Interviewer: This mostly helical site mixes greasy side chains with charged ones, so a binder must cover the former without stranding the latter. The target is a DUF6074 family protein from Phyllobacteriaceae: MQSTVTAFPLSRQQKLVRGIADVLRCKRGDDATLFWRDAAKALMQNLIARGVDARSAQDEVRGLFYAVMGEMEADVQAQKGRAPF

The starting antibody Fv is: VH: EVQLQESGPSLVKPSQTLSLTCSVTGDSDSADFWSWIRKFPGNKLEYMGYIIFEDLTLYHPSLKSRISITRDTSKNQHYLQLSSVTTEDTATYYCANWFMDYWGEGTLVTVSA VL: DIVLTQSPATLSVTPGDSVSLSCRASQSVKMFLHWYQQKSHESPRLLIKYTSFLDSGIPSRFSGSGSGTDFTLSINSVETEDFGMYFCQQDGDDPYTFGGGTKLEIK

Structure prediction before any mutation:
């Protein structure tokens, strides 16, 4: 049974995941941490405003963070796999 | 169900480095954000900072020159180091997860000569 | 730093009374205001998150309200296990801060 009002989990929205990953690639140190923290807060506020209960919203934001980190790891592996040629 | 437990010395001398460990159990998805909070005598709480994954940290500005939060994901542990301590660092130290719905039991650290 | 001012500092009540605890922020924290209970020799316990959402397992006699800068924790019909310290906490801006607390004590 679907327990959330969100029709599509944030972690499975490829455009959102890739977009966040793209921004994080350009950030270093505290700037990266602050960007993710602010993005997570904006997403929490948006989900709660749309009627998602707080626990489900937290789970969605956490899942999105893992998906973004997975995207960034895949990009690093793809870059290492390219021939310098 | 996440369970957190602080460990480390209960007495530290001034000018030394306070080192604490937080051990996390009970949740296989415990690669969450991890926080350190302390409670001073007189019931004042201070959020010290957090670490995300292995190296994304944010520290309270007043502590930034003295604090380090690190983690070992293979051990499900994260660590607090606070250098150059004074008696004003005497407090009960807590670790907690990102949304602070799980807290450790707390450990009292006394800074005294 | 966003200063959270809790009032009253101490609230003396008899079990069965209903009470309201105030938390005022020096600037808006939007909905990013949370309430904790801490009893003697225990760790803080999350009661209310994001202004008004009860955490799992928290009795329904607890409720939260407010927005922006003015927040209230209400306890309907205080029980003996409710005595202790109550803290508000904000994560709307850095650094995250706590209020000074309200002590709920038996009259």

Designer: Every structure and outcome here comes from computation, with nothing measured. Numbering is sequential along each chain. Binder residues are called heavy or light, and the rest are the target's.

Interviewer: The first candidate has heavy I52Y and light Y96R. The isoleucine grazes T33 and W36, the tyrosine R37. What happens to affinity?

Designer: It is predicted to fall sharply, and no reliable pose emerges. The site may need isoleucine's particular shape, or the arginine may repel R37.

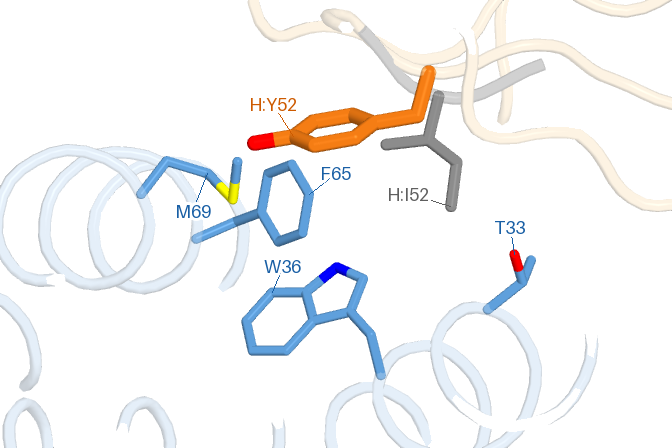
Heavy I52Y, overlaid on the earlier pose near T33, W36, F65 and M69, with the old side chain gray, the new orange and the target blue. Here and below, any dashes link polar atoms that lie close in one sampled model; the description keeps to bonds found in a majority of the models.

Interviewer: Heavy L58 rests on L34, and heavy F99 on Q58 and R62. Predict engagement with heavy L58T and F99S.

Designer: Probably far weaker, with the pose uncertain. Both mutations swap a fitted hydrophobic group for a small polar one, which may leave gaps.

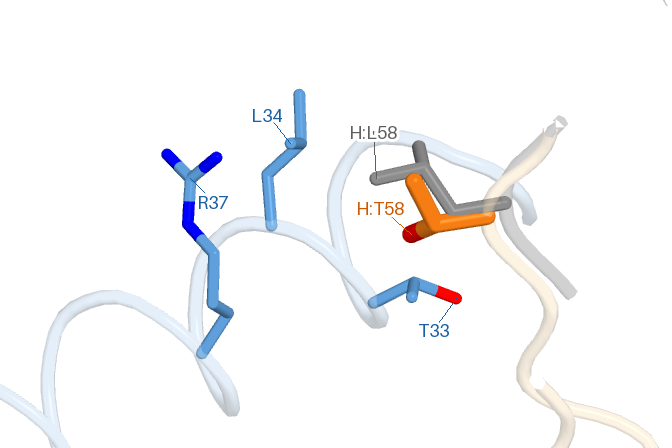
Heavy L58T beside T33, L34 and R37.

Interviewer: Say we make heavy F53L and T57V. The phenylalanine covers F65, Y66 and M69, and the threonine's backbone hydrogen-bonds to T33. Gain, loss or no change?

Designer: A predicted loss, despite new contacts elsewhere. Valine keeps the backbone bond, but leucine gives up Y66, a plausible cost.

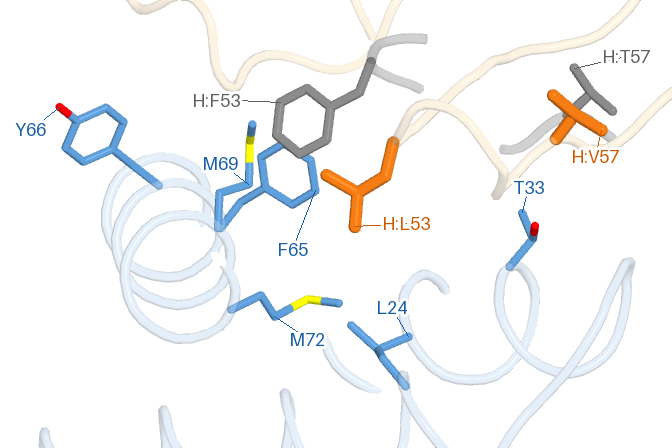
Heavy F53L and T57V with T33, F65, Y66 and M69.

Interviewer: Is binding worse with heavy L58I and light F53Y? The leucine meets L34, the phenylalanine I48, D53 and A54.

Designer: Yes, far worse in the prediction, with no dependable pose to explain it. Isoleucine, like threonine, branches near the backbone and might fit poorly there.

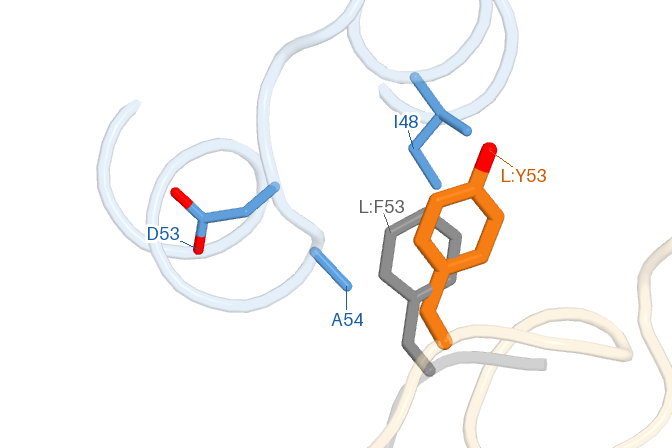
Light F53Y near I48, D53 and A54.

Interviewer: Label heavy I52V with light F32L as gain, loss or neutral. The isoleucine brushes T33 and W36, and the ring lies against K41.

Designer: A large predicted loss, again without a trustworthy pose. Both side chains shrink, perhaps loosening the fit. The starting design remains the current lead.

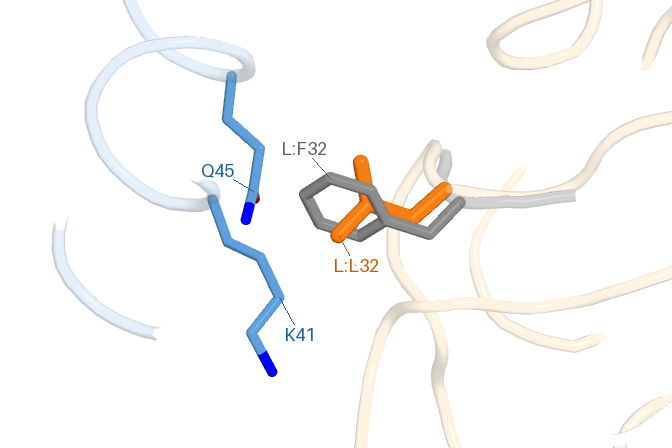
Light F32L beside K41 and Q45.

Interviewer: What do heavy E54Y and F99W do to affinity? The glutamate has no lasting contact, and the phenylalanine touches Q58 and R62.

Designer: They raise predicted affinity, and both enter the current lead. Heavy Y54 hydrogen-bonds to E73 and reaches P84 and F85, while heavy W99 lies against M44, Q58 and V61. The larger aromatics probably bury more surface, though I can't divide the credit.

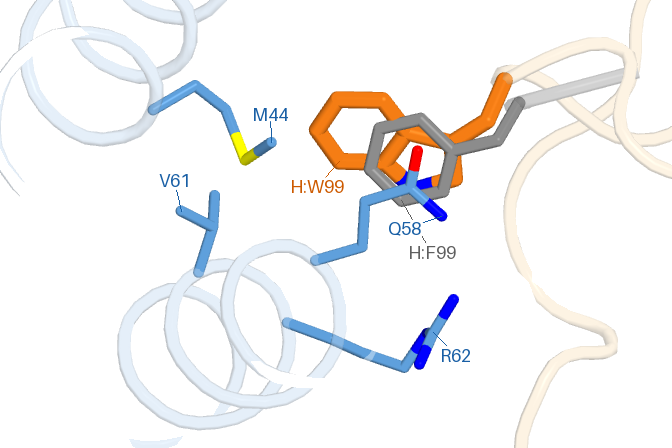
Heavy F99W among M44, Q58, V61 and R62.

Interviewer: Heavy L56 touches A32 and F85, and light D94 forms a salt bridge with R37. Predict engagement after heavy L56V and light D94F.

Designer: Probably much weaker, with no settled pose. Phenylalanine cannot balance the arginine's charge, and valine may lack leucine's reach.

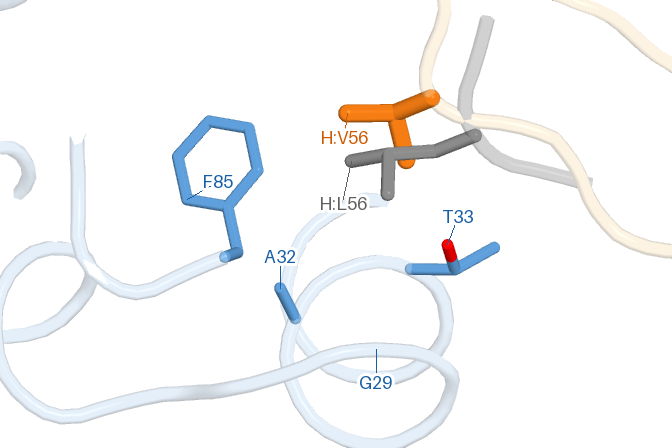
Heavy L56V near G29, A32, T33 and F85.

Interviewer: Suppose we introduce heavy A31D and light M31P. The alanine now makes no consistent contact, and the methionine meets Q45 and I48. Gain or loss?

Designer: A predicted gain, so both join the current lead. Proline keeps those partners and aspartate only skims R62, so contacts explain little. A stiffer loop or an acid near the arginines might help.

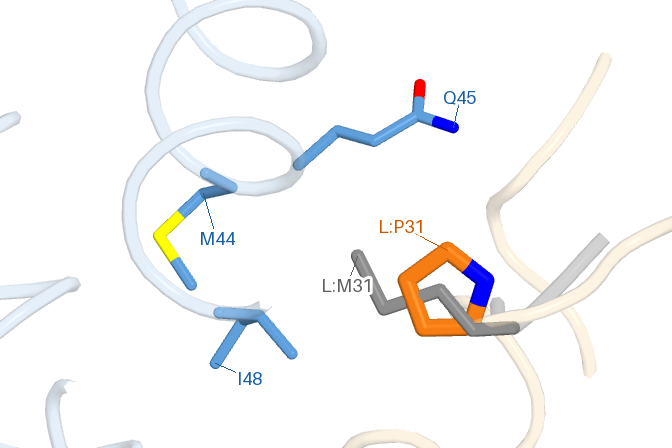
Light M31P beside M44, Q45 and I48.

Interviewer: Heavy Y50 leans on T33, and light D93 grazes K41. Do heavy Y50L and light D93N bind worse than the current lead?

Designer: Yes, they are expected to. Leucine hardly reaches T33, and asparagine still grazes K41 but has no charge. Other heavy residues lose F65, M69 and V61, suggesting a disturbed fit.

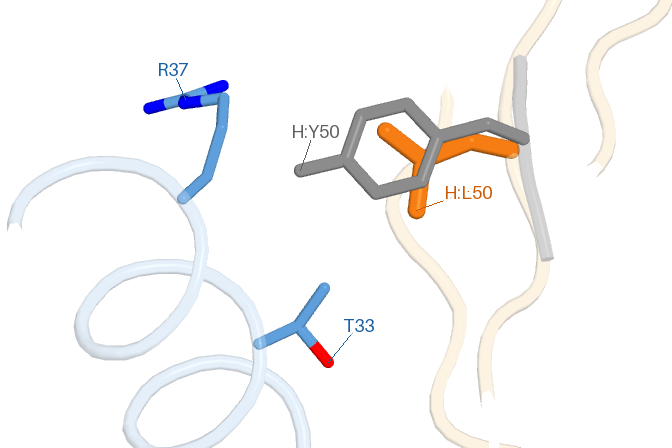
Heavy Y50L near T33 and R37.

Interviewer: How would you label heavy S30T with light D94S? The original serine has no regular partner, and the aspartate pairs with R37.

Designer: A predicted loss. Threonine brushes R62 and Y66, while the new serine makes only faint contact with R37. The missing salt bridge is the likeliest cause.

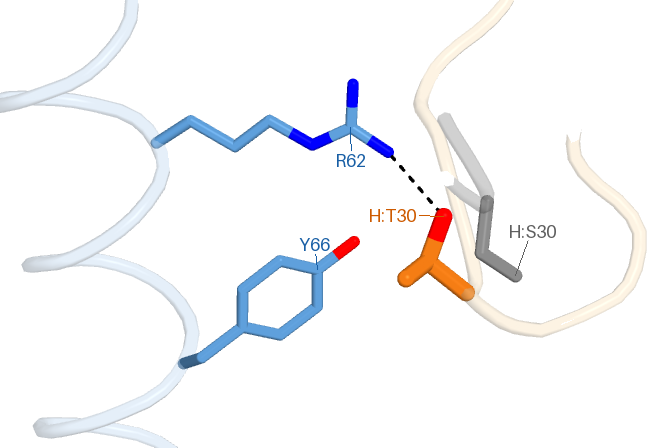
Heavy S30T beside R62 and Y66.

Interviewer: Light Y50 covers M44, I48 and A54 and hydrogen-bonds to Q58, while the light G92 backbone bonds to K41. How do light Y50W and G92V affect affinity?

Designer: They lower it in the model. Valine keeps the backbone bond and tryptophan the packing, but the Q58 bond disappears, suggesting that the hydroxyl matters.

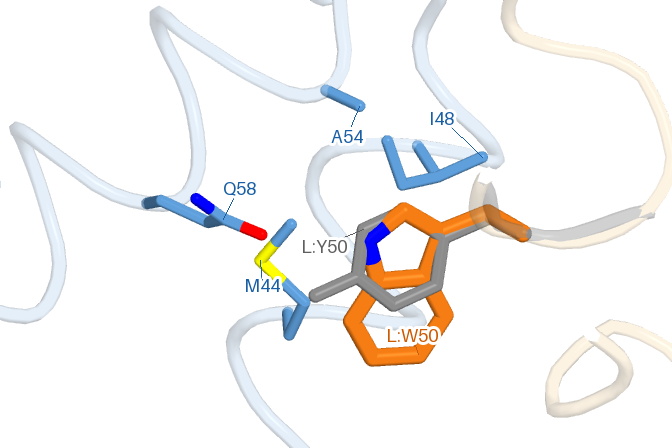
Light Y50W with M44, I48, A54 and Q58.

Interviewer: Predict engagement for heavy L56K and light Y96V. The leucine sits against A32, and the tyrosine skims R37.

Designer: Probably far weaker. Lysine trades A32 for F85, bonding to its backbone, valine still skims R37, and heavy F53 loses F65. A shift away from the hydrophobic patch may contribute, but the contacts hardly explain so large a drop.

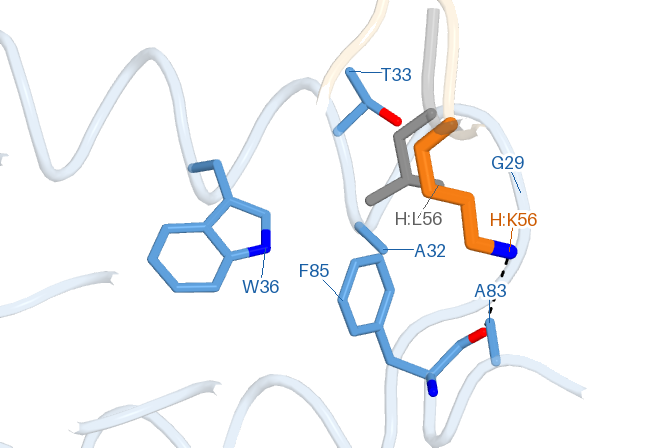
Heavy L56K near A32, T33, W36 and F85.

Interviewer: Say we combine heavy F53I and light F53Y. The heavy ring touches W36, F65 and M69, the light ring I48, V52, D53 and A54. Gain or loss?

Designer: A predicted gain, and both pass into the current lead. Isoleucine keeps those partners and adds Y66, while heavy Y54 gains W36 and regains its E73 bond. Light Y53 retains only I48, so the benefit may lie on the heavy side. Its presence here also casts suspicion on heavy L58I in their earlier pairing.

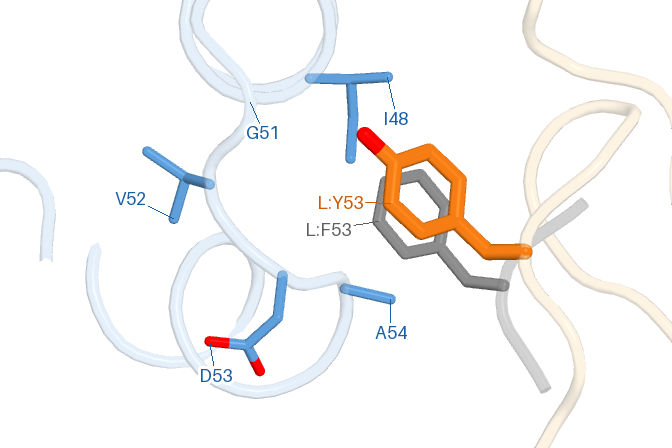
Light F53Y near I48, V52, D53 and A54.

Interviewer: Heavy L58 now spans D30, T33 and L34, and light F32 spans K41, M44 and Q45. Is binding worse after heavy L58A and light F32Y?

Designer: Yes, it is predicted to be. Alanine merely brushes T33, tyrosine loses M44, and the hydrogen bonds from heavy T57 to T33 and light Y50 to Q58 vanish. Either mutation could unseat its neighbors.

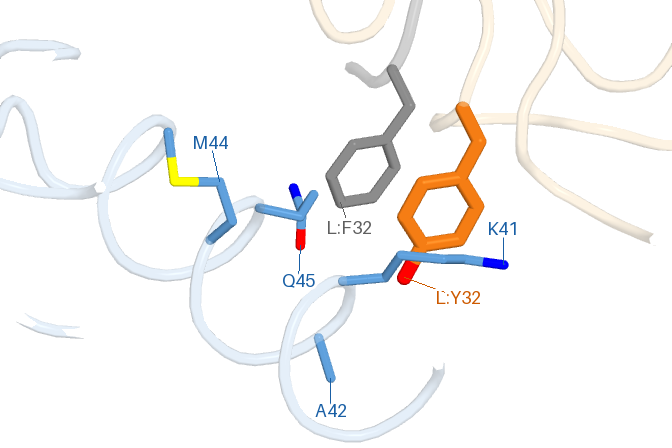
Light F32Y beside K41, M44 and Q45.

Interviewer: Label heavy I53L with heavy Y54F. The isoleucine meets W36, F65, Y66 and M69. The tyrosine touches W36, M69, P84 and F85 and bonds to E73.

Designer: A modelled loss. Leucine again misses Y66. Phenylalanine picks up M72 but gives up E73, P84 and F85, suggesting that the hydroxyl helps position the ring.

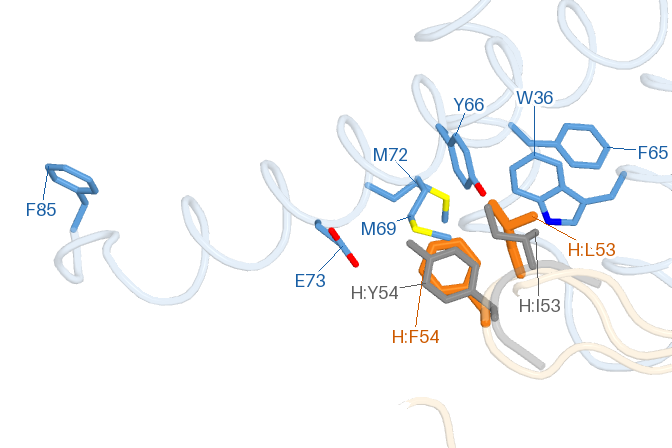
Heavy I53L and Y54F among W36, F65, Y66, M69 and E73.

Interviewer: Heavy W98 lies against R37, A40 and F65, and light D91 grazes R37. What do heavy W98F and light D91I do to affinity?

Designer: They cut predicted affinity sharply. Phenylalanine holds no stable contact, and isoleucine only skims K41. The smaller ring probably leaves a hollow, and removing an acid near R37 may add to the cost.

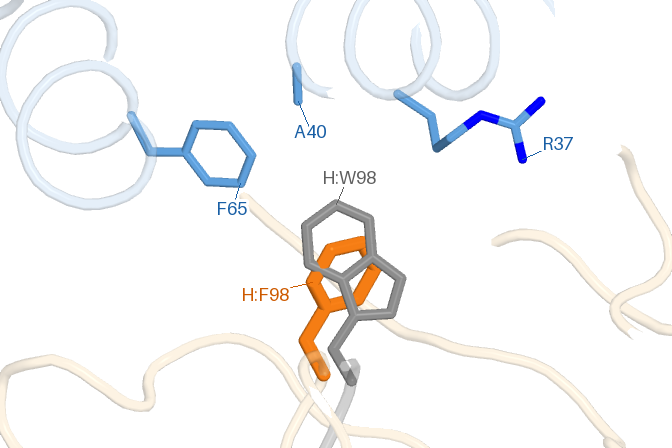
Heavy W98F near R37, A40 and F65.

Interviewer: Which design comes out best overall?

Designer: The one with heavy A31D, F53I, E54Y and F99W, and light M31P and F53Y. It is predicted to bind far better than the start, with a confidently modelled interface: VH: EVQLQESGPSLVKPSQTLSLTCSVTGDSDSDDFWSWIRKFPGNKLEYMGYIIIYDLTLYHPSLKSRISITRDTSKNQHYLQLSSVTTEDTATYYCANWWMDYWGEGTLVTVSA VL: DIVLTQSPATLSVTPGDSVSLSCRASQSVKPFLHWYQQKSHESPRLLIKYTSYLDSGIPSRFSGSGSGTDFTLSINSVETEDFGMYFCQQDGDDPYTFGGGTKLEIK

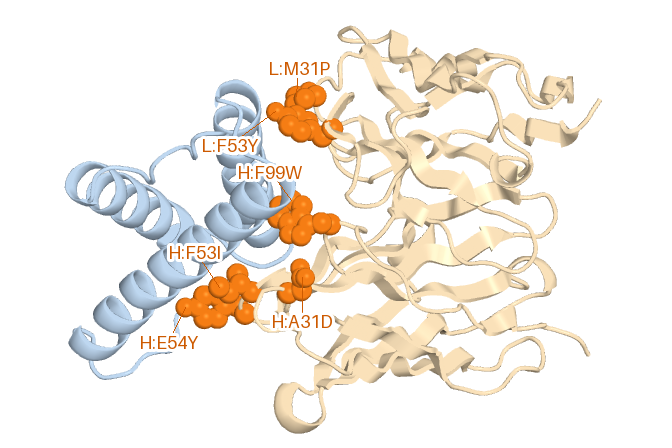
The final complex, with the target pale blue, the binder pale orange and the changed side chains as orange spheres.

Interviewer: So what does this target want?

Designer: Mutations came in pairs, so single assignments are inferences. The predictions favor closely fitted hydrophobic residues over T33, L34, W36, F65, Y66 and M69: isoleucines at heavy 52 and 53, and leucines at heavy 56 and 58. They favor tryptophan at heavy 98 against R37, A40 and F65, and at heavy 99 against M44 and V61, with light F32 over K41 and M44 and heavy Y50 over T33.

Tyrosine suits heavy 54 and light 50, where it both packs and hydrogen-bonds, to E73 and Q58 respectively. Acids suit the arginines: light D94 pairs with R37, heavy D32 with R62, and heavy D31 and D101 with R55.

The predictions argue against shrinking the large aromatics, dropping those hydroxyls, removing the acid facing R37, or assuming that similar hydrophobic side chains are interchangeable.